Editing a nanobody against ribosomal protein bL21

The target is the large ribosomal subunit protein bL21 from Bacillota.

Target sequence: MYAIIMTGGKQYRVSEGDTLRVEKLPAEVGEKVVLDKVLAVGEGADLKVGNPYVEGAKVTASVQAQDKAPKIIVFKYKPKKNYRRKQGHRQPYTQLQIEKIEIQ

Starting nanobody, numbered sequentially along its chain: EVQLVESGGGLVQPGGSLTLSCAASGFTSSPDDMAWYRQAPGKKRELVAYIFSAGIIYYMKSVKGRFTISRDNAKNSVYLQMNSLRAEDTAVYYCAARTVETARRYWGQGTLVTVSS

A model of the two together, with the target as the first chain:
């Protein structure tokens, strides 16, 4: 059994036991979270598609980490001054352990 | 207003191929997902293939390995390449698109595919 979930404007395919990084959630490490924006649930050869969410479906996960992705470099230009500046940025994320996928 | 227009249906012999196309218009951004469904006479509409914005693809068991779904997000279009067609593939094929933002699924008018010798 797998689910297609949406969180932080992005879609993820998840199964029980998966670990994934999502857009930062307001939760503490060790806290359990419920992801109820479930777009579809697949089992065997069957797919149940939501409208837009599968009614009664939820994904329970535990927060493993609250951290930042590796640094990326963003260039900024100031044309009037012919100025070029490097700026480091690390994208916040929440790492989740998928514990359970339920329908009902 | 959102419109989905299917094309590419027709009469084909068993073992033949067809490509279905669906052009979507009226969306402010690309749909979150697109799909092909079909309905044979006297039967319920069934999901044939589904493509999510994340690139995740589903095929019903009877078409897996024979049909290929793809999409062109720049054109808001979805395609179905149908190979090794069988008589049981005869149906009206419908394009569908879903937007999470509006909580709506949109349907085309359908295109008929007939597989017979």

The structures, and every verdict on whether an edit strengthens, weakens or preserves binding, are computed rather than measured.

If we swap A54I and R98S into the starting nanobody, our first reference, does it hold the target any differently?

Result: Not really; predicted binding is about the same, and the reference stays. In CDR3, Arg98 hydrogen-bonds to the backbone of target Leu39, Gly50 and Pro52, whereas serine makes no lasting contact. In CDR2, Ile54 rests against target Gln11 and Tyr12, where alanine only grazed Gln11. The gain and loss may offset each other.

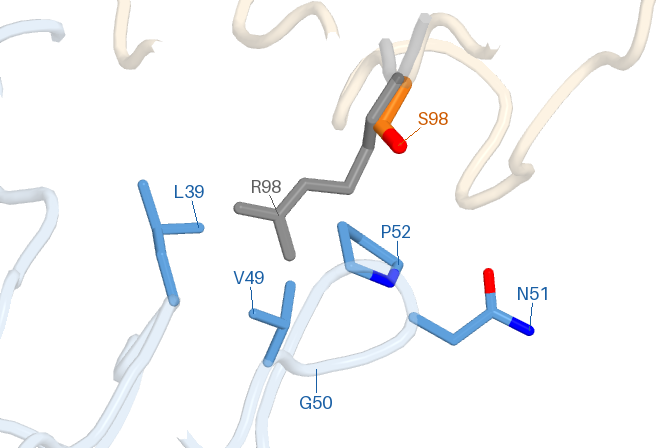
R98S beside target Leu39, Gly50 and Pro52, with the old side chain gray, the new one orange and target residues blue. Here and below, any dashes link polar atoms that lie close in one sampled model; some don't hold up in repeat predictions, and the text doesn't count them.

Would a colleague be right that D33M with R98Q binds more poorly than the reference?

Result: No, it is predicted to bind more strongly and becomes the reference. In CDR1, Asp33 had no stable contact, while Met33 reaches the nonpolar target residues Leu39 and Pro52. Gln98 exchanges arginine's backbone hydrogen bonds for one to target Asn51 and still touches Pro52. Either edit could account for the gain.

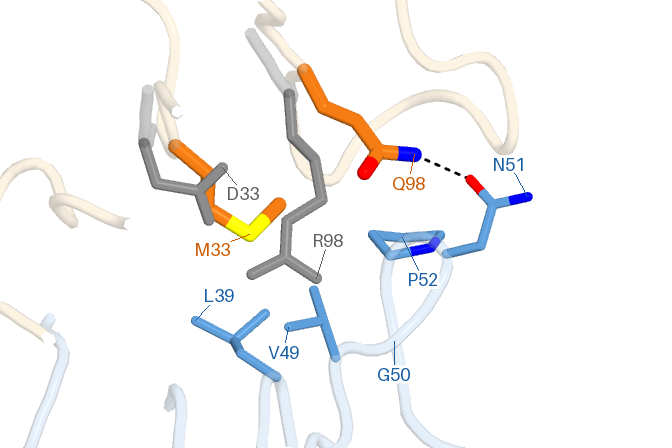
R98Q and D33M near target Leu39, Asn51 and Pro52.

Is Y58F with Q98R expected to increase affinity?

Result: No; a large decrease is expected. The complex cannot be modelled reliably, so the new contacts are unknown. Phenylalanine lacks the hydroxyl with which Tyr58, in CDR2, probably bonds to the backbone of target Ala45, and arginine replaces the glutamine bonded to target Asn51. The two effects cannot be separated.

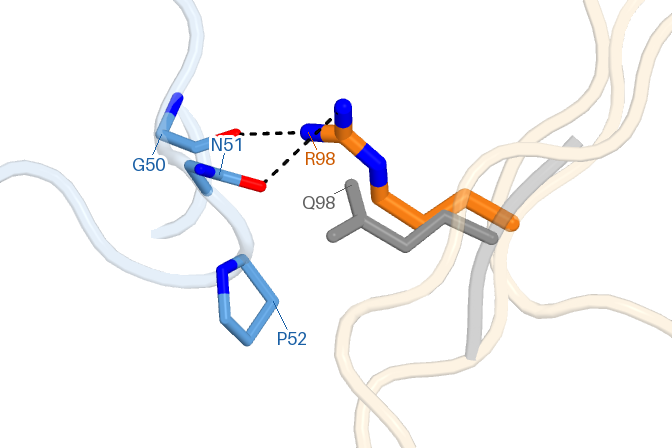
Q98R beside target Gly50, Asn51 and Pro52.

Should D32N go into the affinity-maturation round?

Result: No; it is predicted to undermine binding severely, and no dependable pose emerges. Asp32 in CDR1 bonds to target Gln11 through its own backbone, which asparagine could also do. The lost negative charge may matter, but the contacts do not explain the drop.

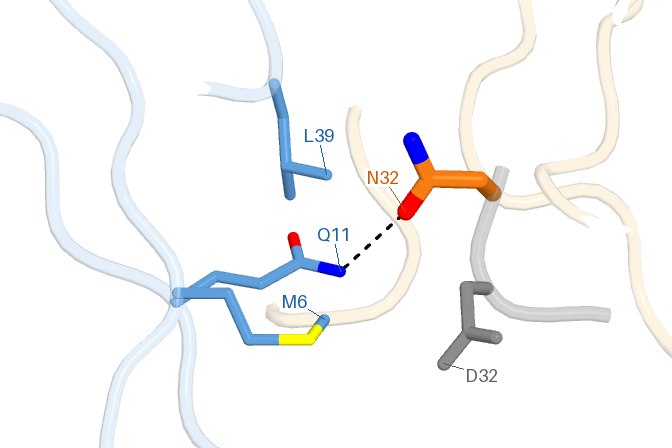
D32N near target Met6, Gln11 and Leu39.

What is the likely effect of A54T with V100L?

Result: Likely a large loss in predicted binding, with the binder's placement left uncertain. In the reference, Ala54 lies against target Gln11, and Val100 in CDR3 against target Met6 and Tyr53. Both replacements are larger, so crowding at either site is possible.

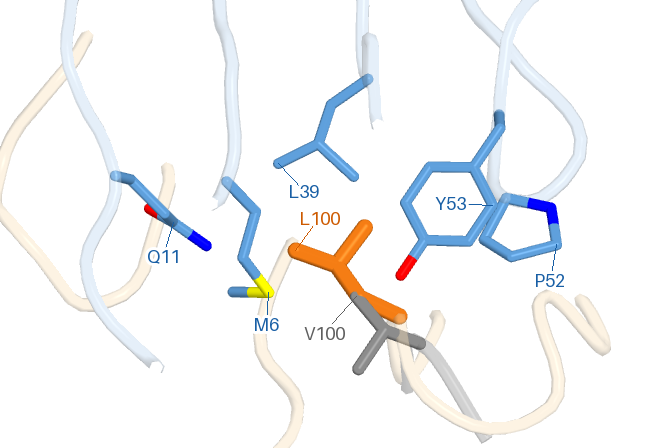
V100L laid onto the earlier design's pose, near target Met6, Pro52 and Tyr53.

If we swap in M33F and Y58V, does the binder's hold change?

Result: Yes, it is predicted to lose much of its hold, and no trustworthy complex results. A rigid ring replaces flexible Met33 beside target Leu39 and Pro52, while valine cannot supply Tyr58's side-chain hydrogen bond. Either could be responsible.

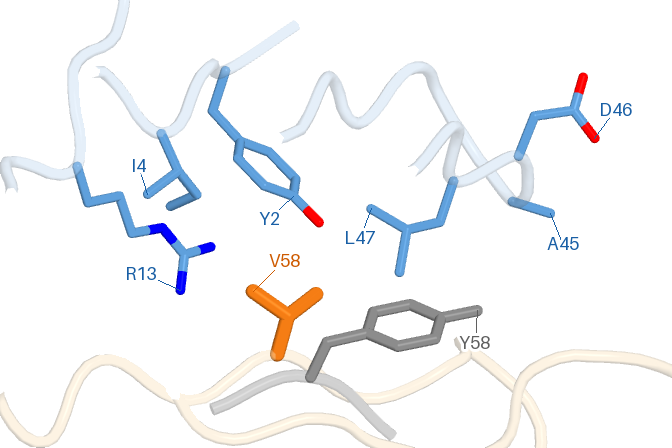
Y58V near target Ala45, Asp46 and Leu47.

Is it true, as a colleague might think, that Q98Y binds more poorly than the reference?

Result: Yes, predicted binding is far weaker, and the pose is unresolved. Gln98 bonds to target Asn51 and touches Pro52. This single edit suggests that the target loop accommodates a slender amide better than a bulky ring.

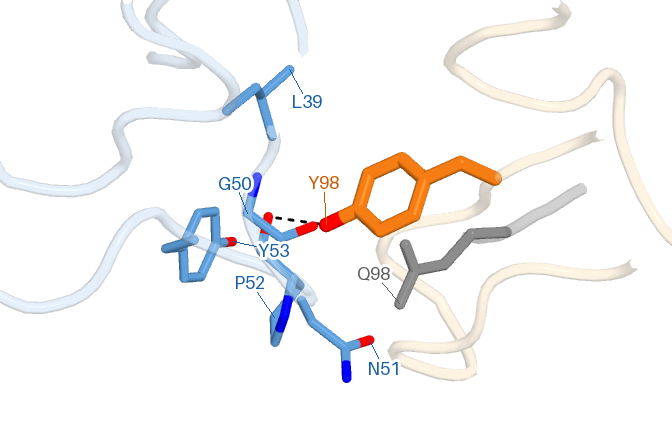
Q98Y beside target Gly50, Asn51 and Pro52.

Is Y58D expected to increase affinity?

Result: Yes, an increase is expected, and this variant becomes the reference. Tyr58 bonded to the backbone of target Ala45 and leaned on Asp46 and Leu47. Asp58 keeps the Leu47 contact but bonds to target Tyr2, as binder Tyr50 now does too. A short hydrogen-bond acceptor seems to suit this spot, even though CDR3 loses some bonds to target Asn51.

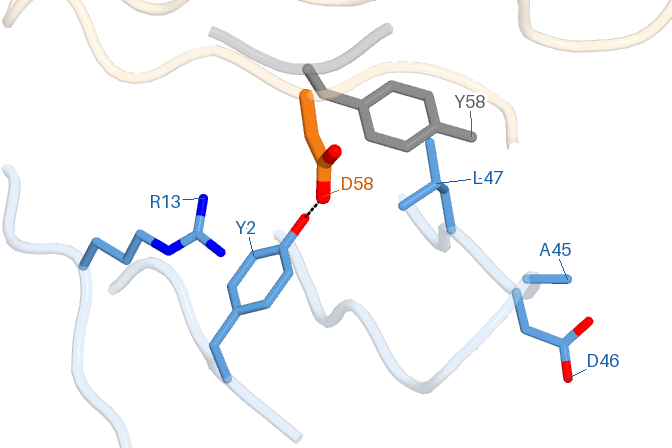
Y58D near target Tyr2, Ala45, Asp46 and Leu47.

Should S53Y and R105G be taken into affinity maturation?

Result: No; predicted binding falls sharply, with no reliable pose to inspect. In the reference, Ser53 in CDR2 bonds to target Gln11 through both backbone and side chain, and Arg105 in CDR3 bonds to target Asn51 and the Gly50 backbone. A large ring and a missing side chain could disturb both polar attachments.

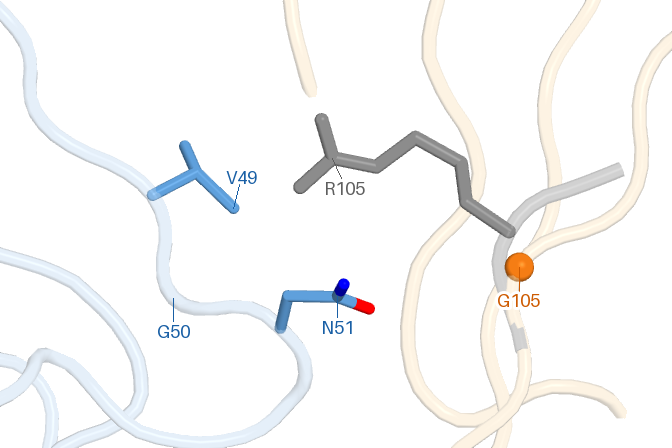
R105G beside target Val49, Gly50 and Asn51.

What is Q98L likely to do?

Result: The prediction is a loss in binding. In the current reference, Gln98 bonds to the backbone of target Gly50. Leucine preserves the contact with target Pro52 but cannot make that bond, and binder Arg105 loses its bond to target Asn51. Nonpolar contact alone seems a poor substitute for the amide.

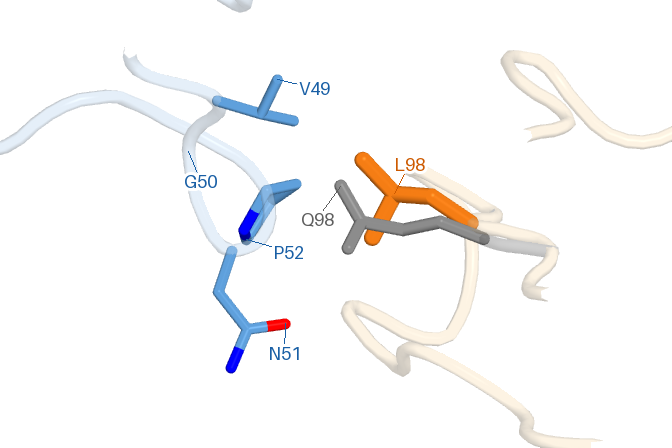
Q98L beside target Gly50, Asn51 and Pro52.

With S53Y and V100W swapped in, does the binder hold on any differently?

Result: Yes, its modelled hold is far weaker. Trp100 keeps valine's contacts with target Met6, Pro52 and Tyr53, adds Leu39 and Val49, and bonds to the Pro52 backbone. However, Tyr53 only brushes target Gln11, and binder positions 32, 53 and 54 all lose their hydrogen bonds to it. Losing that network may outweigh the added packing, though neither edit is tested alone.

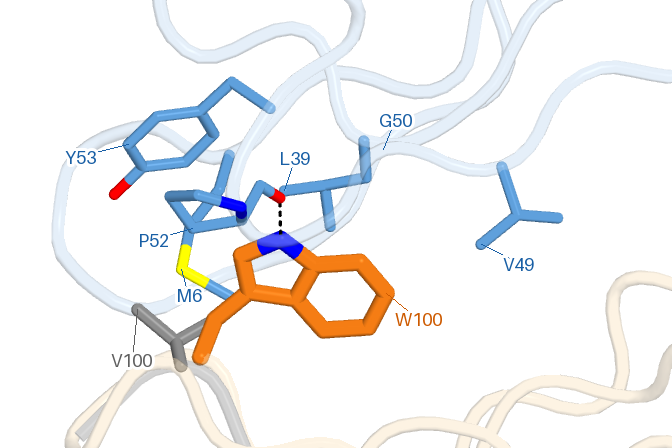
V100W among target Met6, Leu39, Val49, Pro52 and Tyr53.

Would a colleague be right that Y50F with I57D binds more poorly than the reference?

Result: No, it is predicted to bind more strongly, and both CDR2 edits enter the reference. Phe50 gives up tyrosine's bond to target Tyr2 and its contact with Ala40, keeps Ile4 and Val49, and gains target Leu47. A plain ring plausibly suits these nonpolar strand residues. Position 57 only skims target Arg13 before and after, although aspartate might add some charge attraction. The credit cannot be divided.

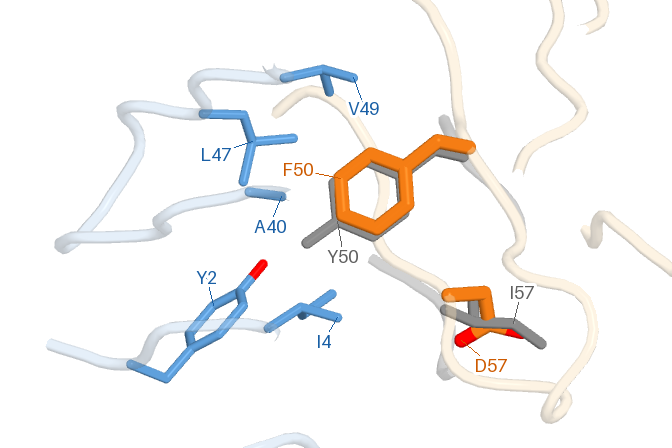
Y50F and I57D with target Tyr2, Ile4, Ala40, Leu47 and Val49.

Should we expect higher affinity from S53D with Y59A?

Result: No; a decrease is expected. Asp53 retains a side-chain hydrogen bond to target Gln11 but loses the backbone bond that serine made. Binder position 59 hardly meets target Leu47 with either side chain, so the contacts point tentatively to position 53.

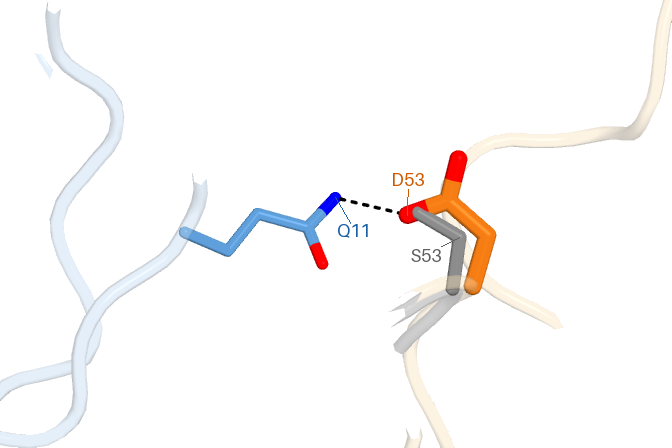
S53D beside target Gln11.

Do Q98R and V100I belong in the affinity-maturation round?

Result: No; together they lower predicted binding. Arg98 keeps the bond to the target Gly50 backbone and adds one to the Pro52 backbone. Ile100, however, touches only target Met6, giving up Pro52 and Tyr53, and binder Ser53 loses its backbone bond to target Gln11. These losses may exceed what the extra bond offers.

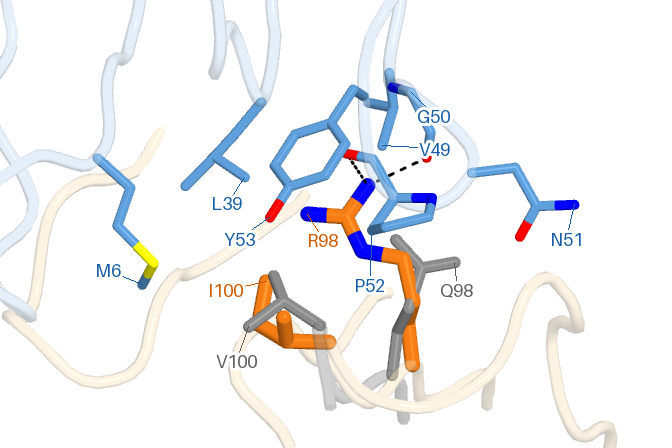
Q98R and V100I near target Met6, Gly50, Pro52 and Tyr53.

What is the likely effect of D58F?

Result: Likely a large loss in computed binding. Phe58 touches target Tyr2, Ile4 and Leu47 but cannot reproduce aspartate's hydrogen bond to Tyr2. Meanwhile, binder Phe50 loses target Ile4 and Leu47, and binder Phe52 loses target Ala40. The new ring appears to compete for a surface that was already covered.

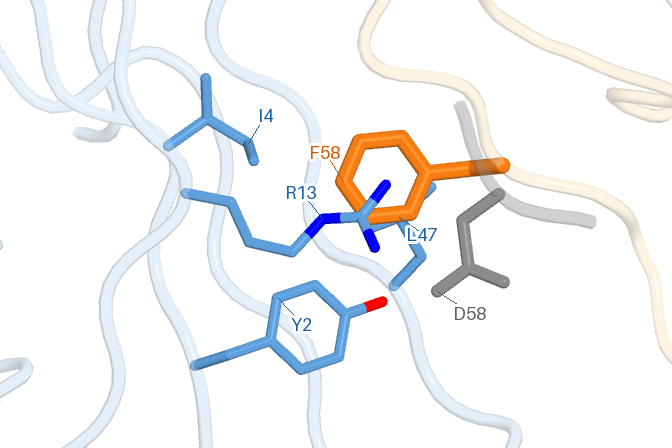
D58F near target Tyr2, Ile4 and Leu47.

If we introduce I56K and R105Y, does the grip on the target change?

Result: Yes, the predicted grip is much weaker. Ile56 in CDR2 spans target Ile4, Gln11, Tyr12 and Arg13, whereas lysine touches only the similarly charged Arg13. Tyr105 loses arginine's bond to the target Gly50 backbone and scarcely reaches that loop. Both edits plausibly contribute.

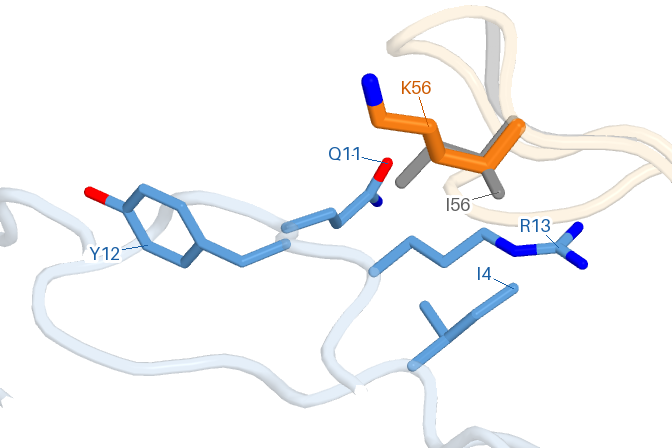
I56K near target Ile4, Gln11, Tyr12 and Arg13.

Is it true, as a colleague might suggest, that A54N with V100M binds more poorly than the reference?

Result: Yes, the prediction agrees. Asn54 bonds to the backbone of target Gln11, but the bonds from the binder's own backbone at positions 53 and 54 disappear. Met100 gains target Leu39 while losing Tyr53. Either exchange may be unfavorable.

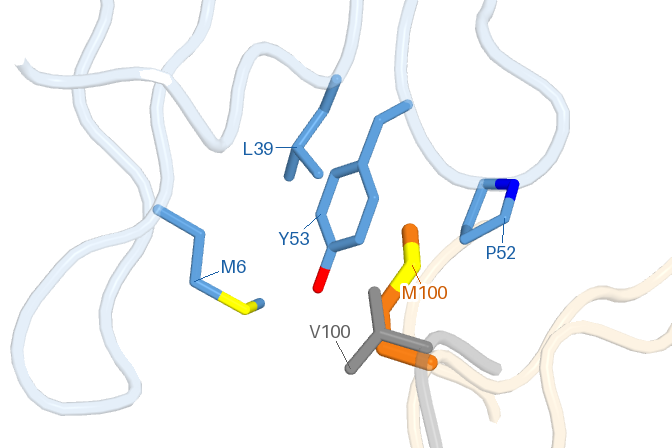
V100M among target Met6, Leu39, Pro52 and Tyr53.

Is I56R with D58W expected to raise affinity?

Result: No; a steep decrease is expected, and the binder cannot be placed with confidence. Arg56 would bring positive charge near target Arg13, and Trp58 would put a large ring where aspartate bonds to target Tyr2. Both are possible causes.

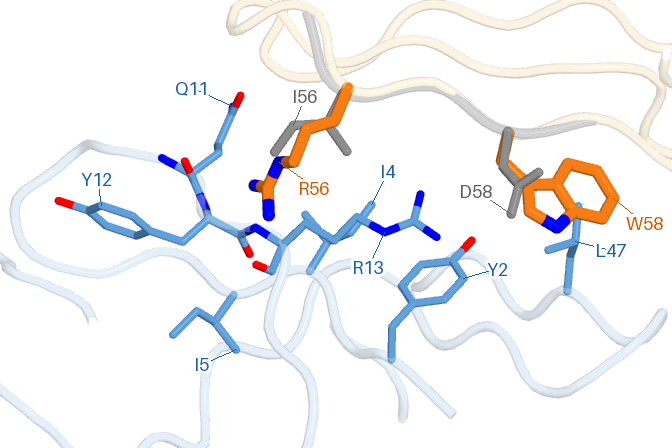
I56R and D58W laid onto the earlier design's pose, near target Tyr2, Ile4, Arg13 and Leu47.

Should Y59S go into the affinity-maturation round?

Result: It is optional; predicted binding is about the same, and the reference stays. Tyrosine and serine at this CDR2 position both make only glancing contact with target Leu47, which probably explains the tolerance.

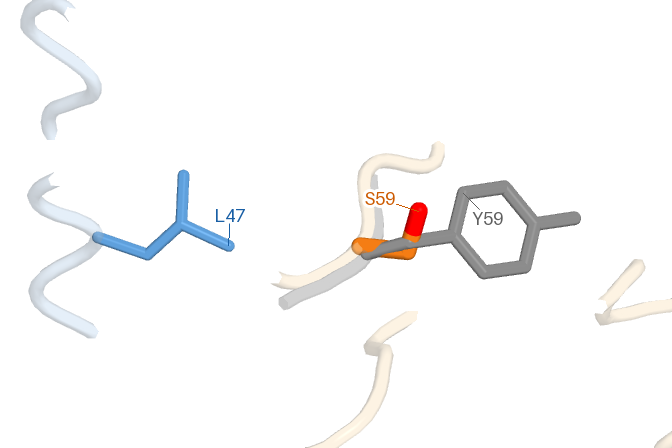
Y59S near target Leu47.

The best design overall carries D33M, Y50F, I57D, Y58D and R98Q. It is predicted to bind far better than the starting nanobody, and its interface is modelled with confidence.

Final sequence: EVQLVESGGGLVQPGGSLTLSCAASGFTSSPDMMAWYRQAPGKKRELVAFIFSAGIDDYMKSVKGRFTISRDNAKNSVYLQMNSLRAEDTAVYYCAAQTVETARRYWGQGTLVTVSS

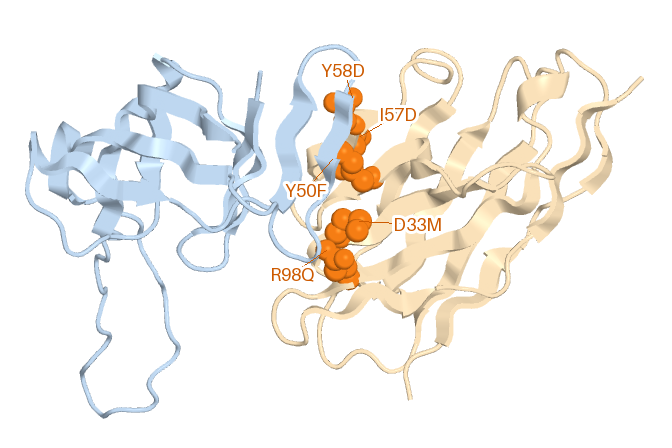
The whole final complex, with the target pale blue, the binder pale orange and side chains that differ from the start as orange spheres.

The predictions favor a binder that covers the target's strand residues Ile4, Leu39, Ala40, Leu47 and Val49 with nonpolar side chains, here Phe50, Phe52 and Ile56. Beside them, they favor a short acceptor, Asp58, for target Tyr2, the one gain traced to a single edit. Target Gln11 is held by the binder backbone at Asp32, Ser53 and Ala54 and by the serine hydroxyl, so those residues are best retained.

Along the target loop from Gly50 to Tyr53, the predictions favor hydrogen-bond donors, Gln98 and Arg105, for the Gly50 backbone, and compact Val100 against target Met6, Pro52 and Tyr53. Binder Met33 and Asp57 arrive in favorable pairs, but their own contributions are unproven.

In the binder, the predictions argue against asparagine at 32, aromatic rings at 58, and leucine or tyrosine at 98. Less directly, from paired edits, they discourage larger side chains at 53 and 100, positive charge at 56, and removing Arg105. Added contacts are not expected to help when they cost the interface its established packing or its hydrogen bonds to target Gln11.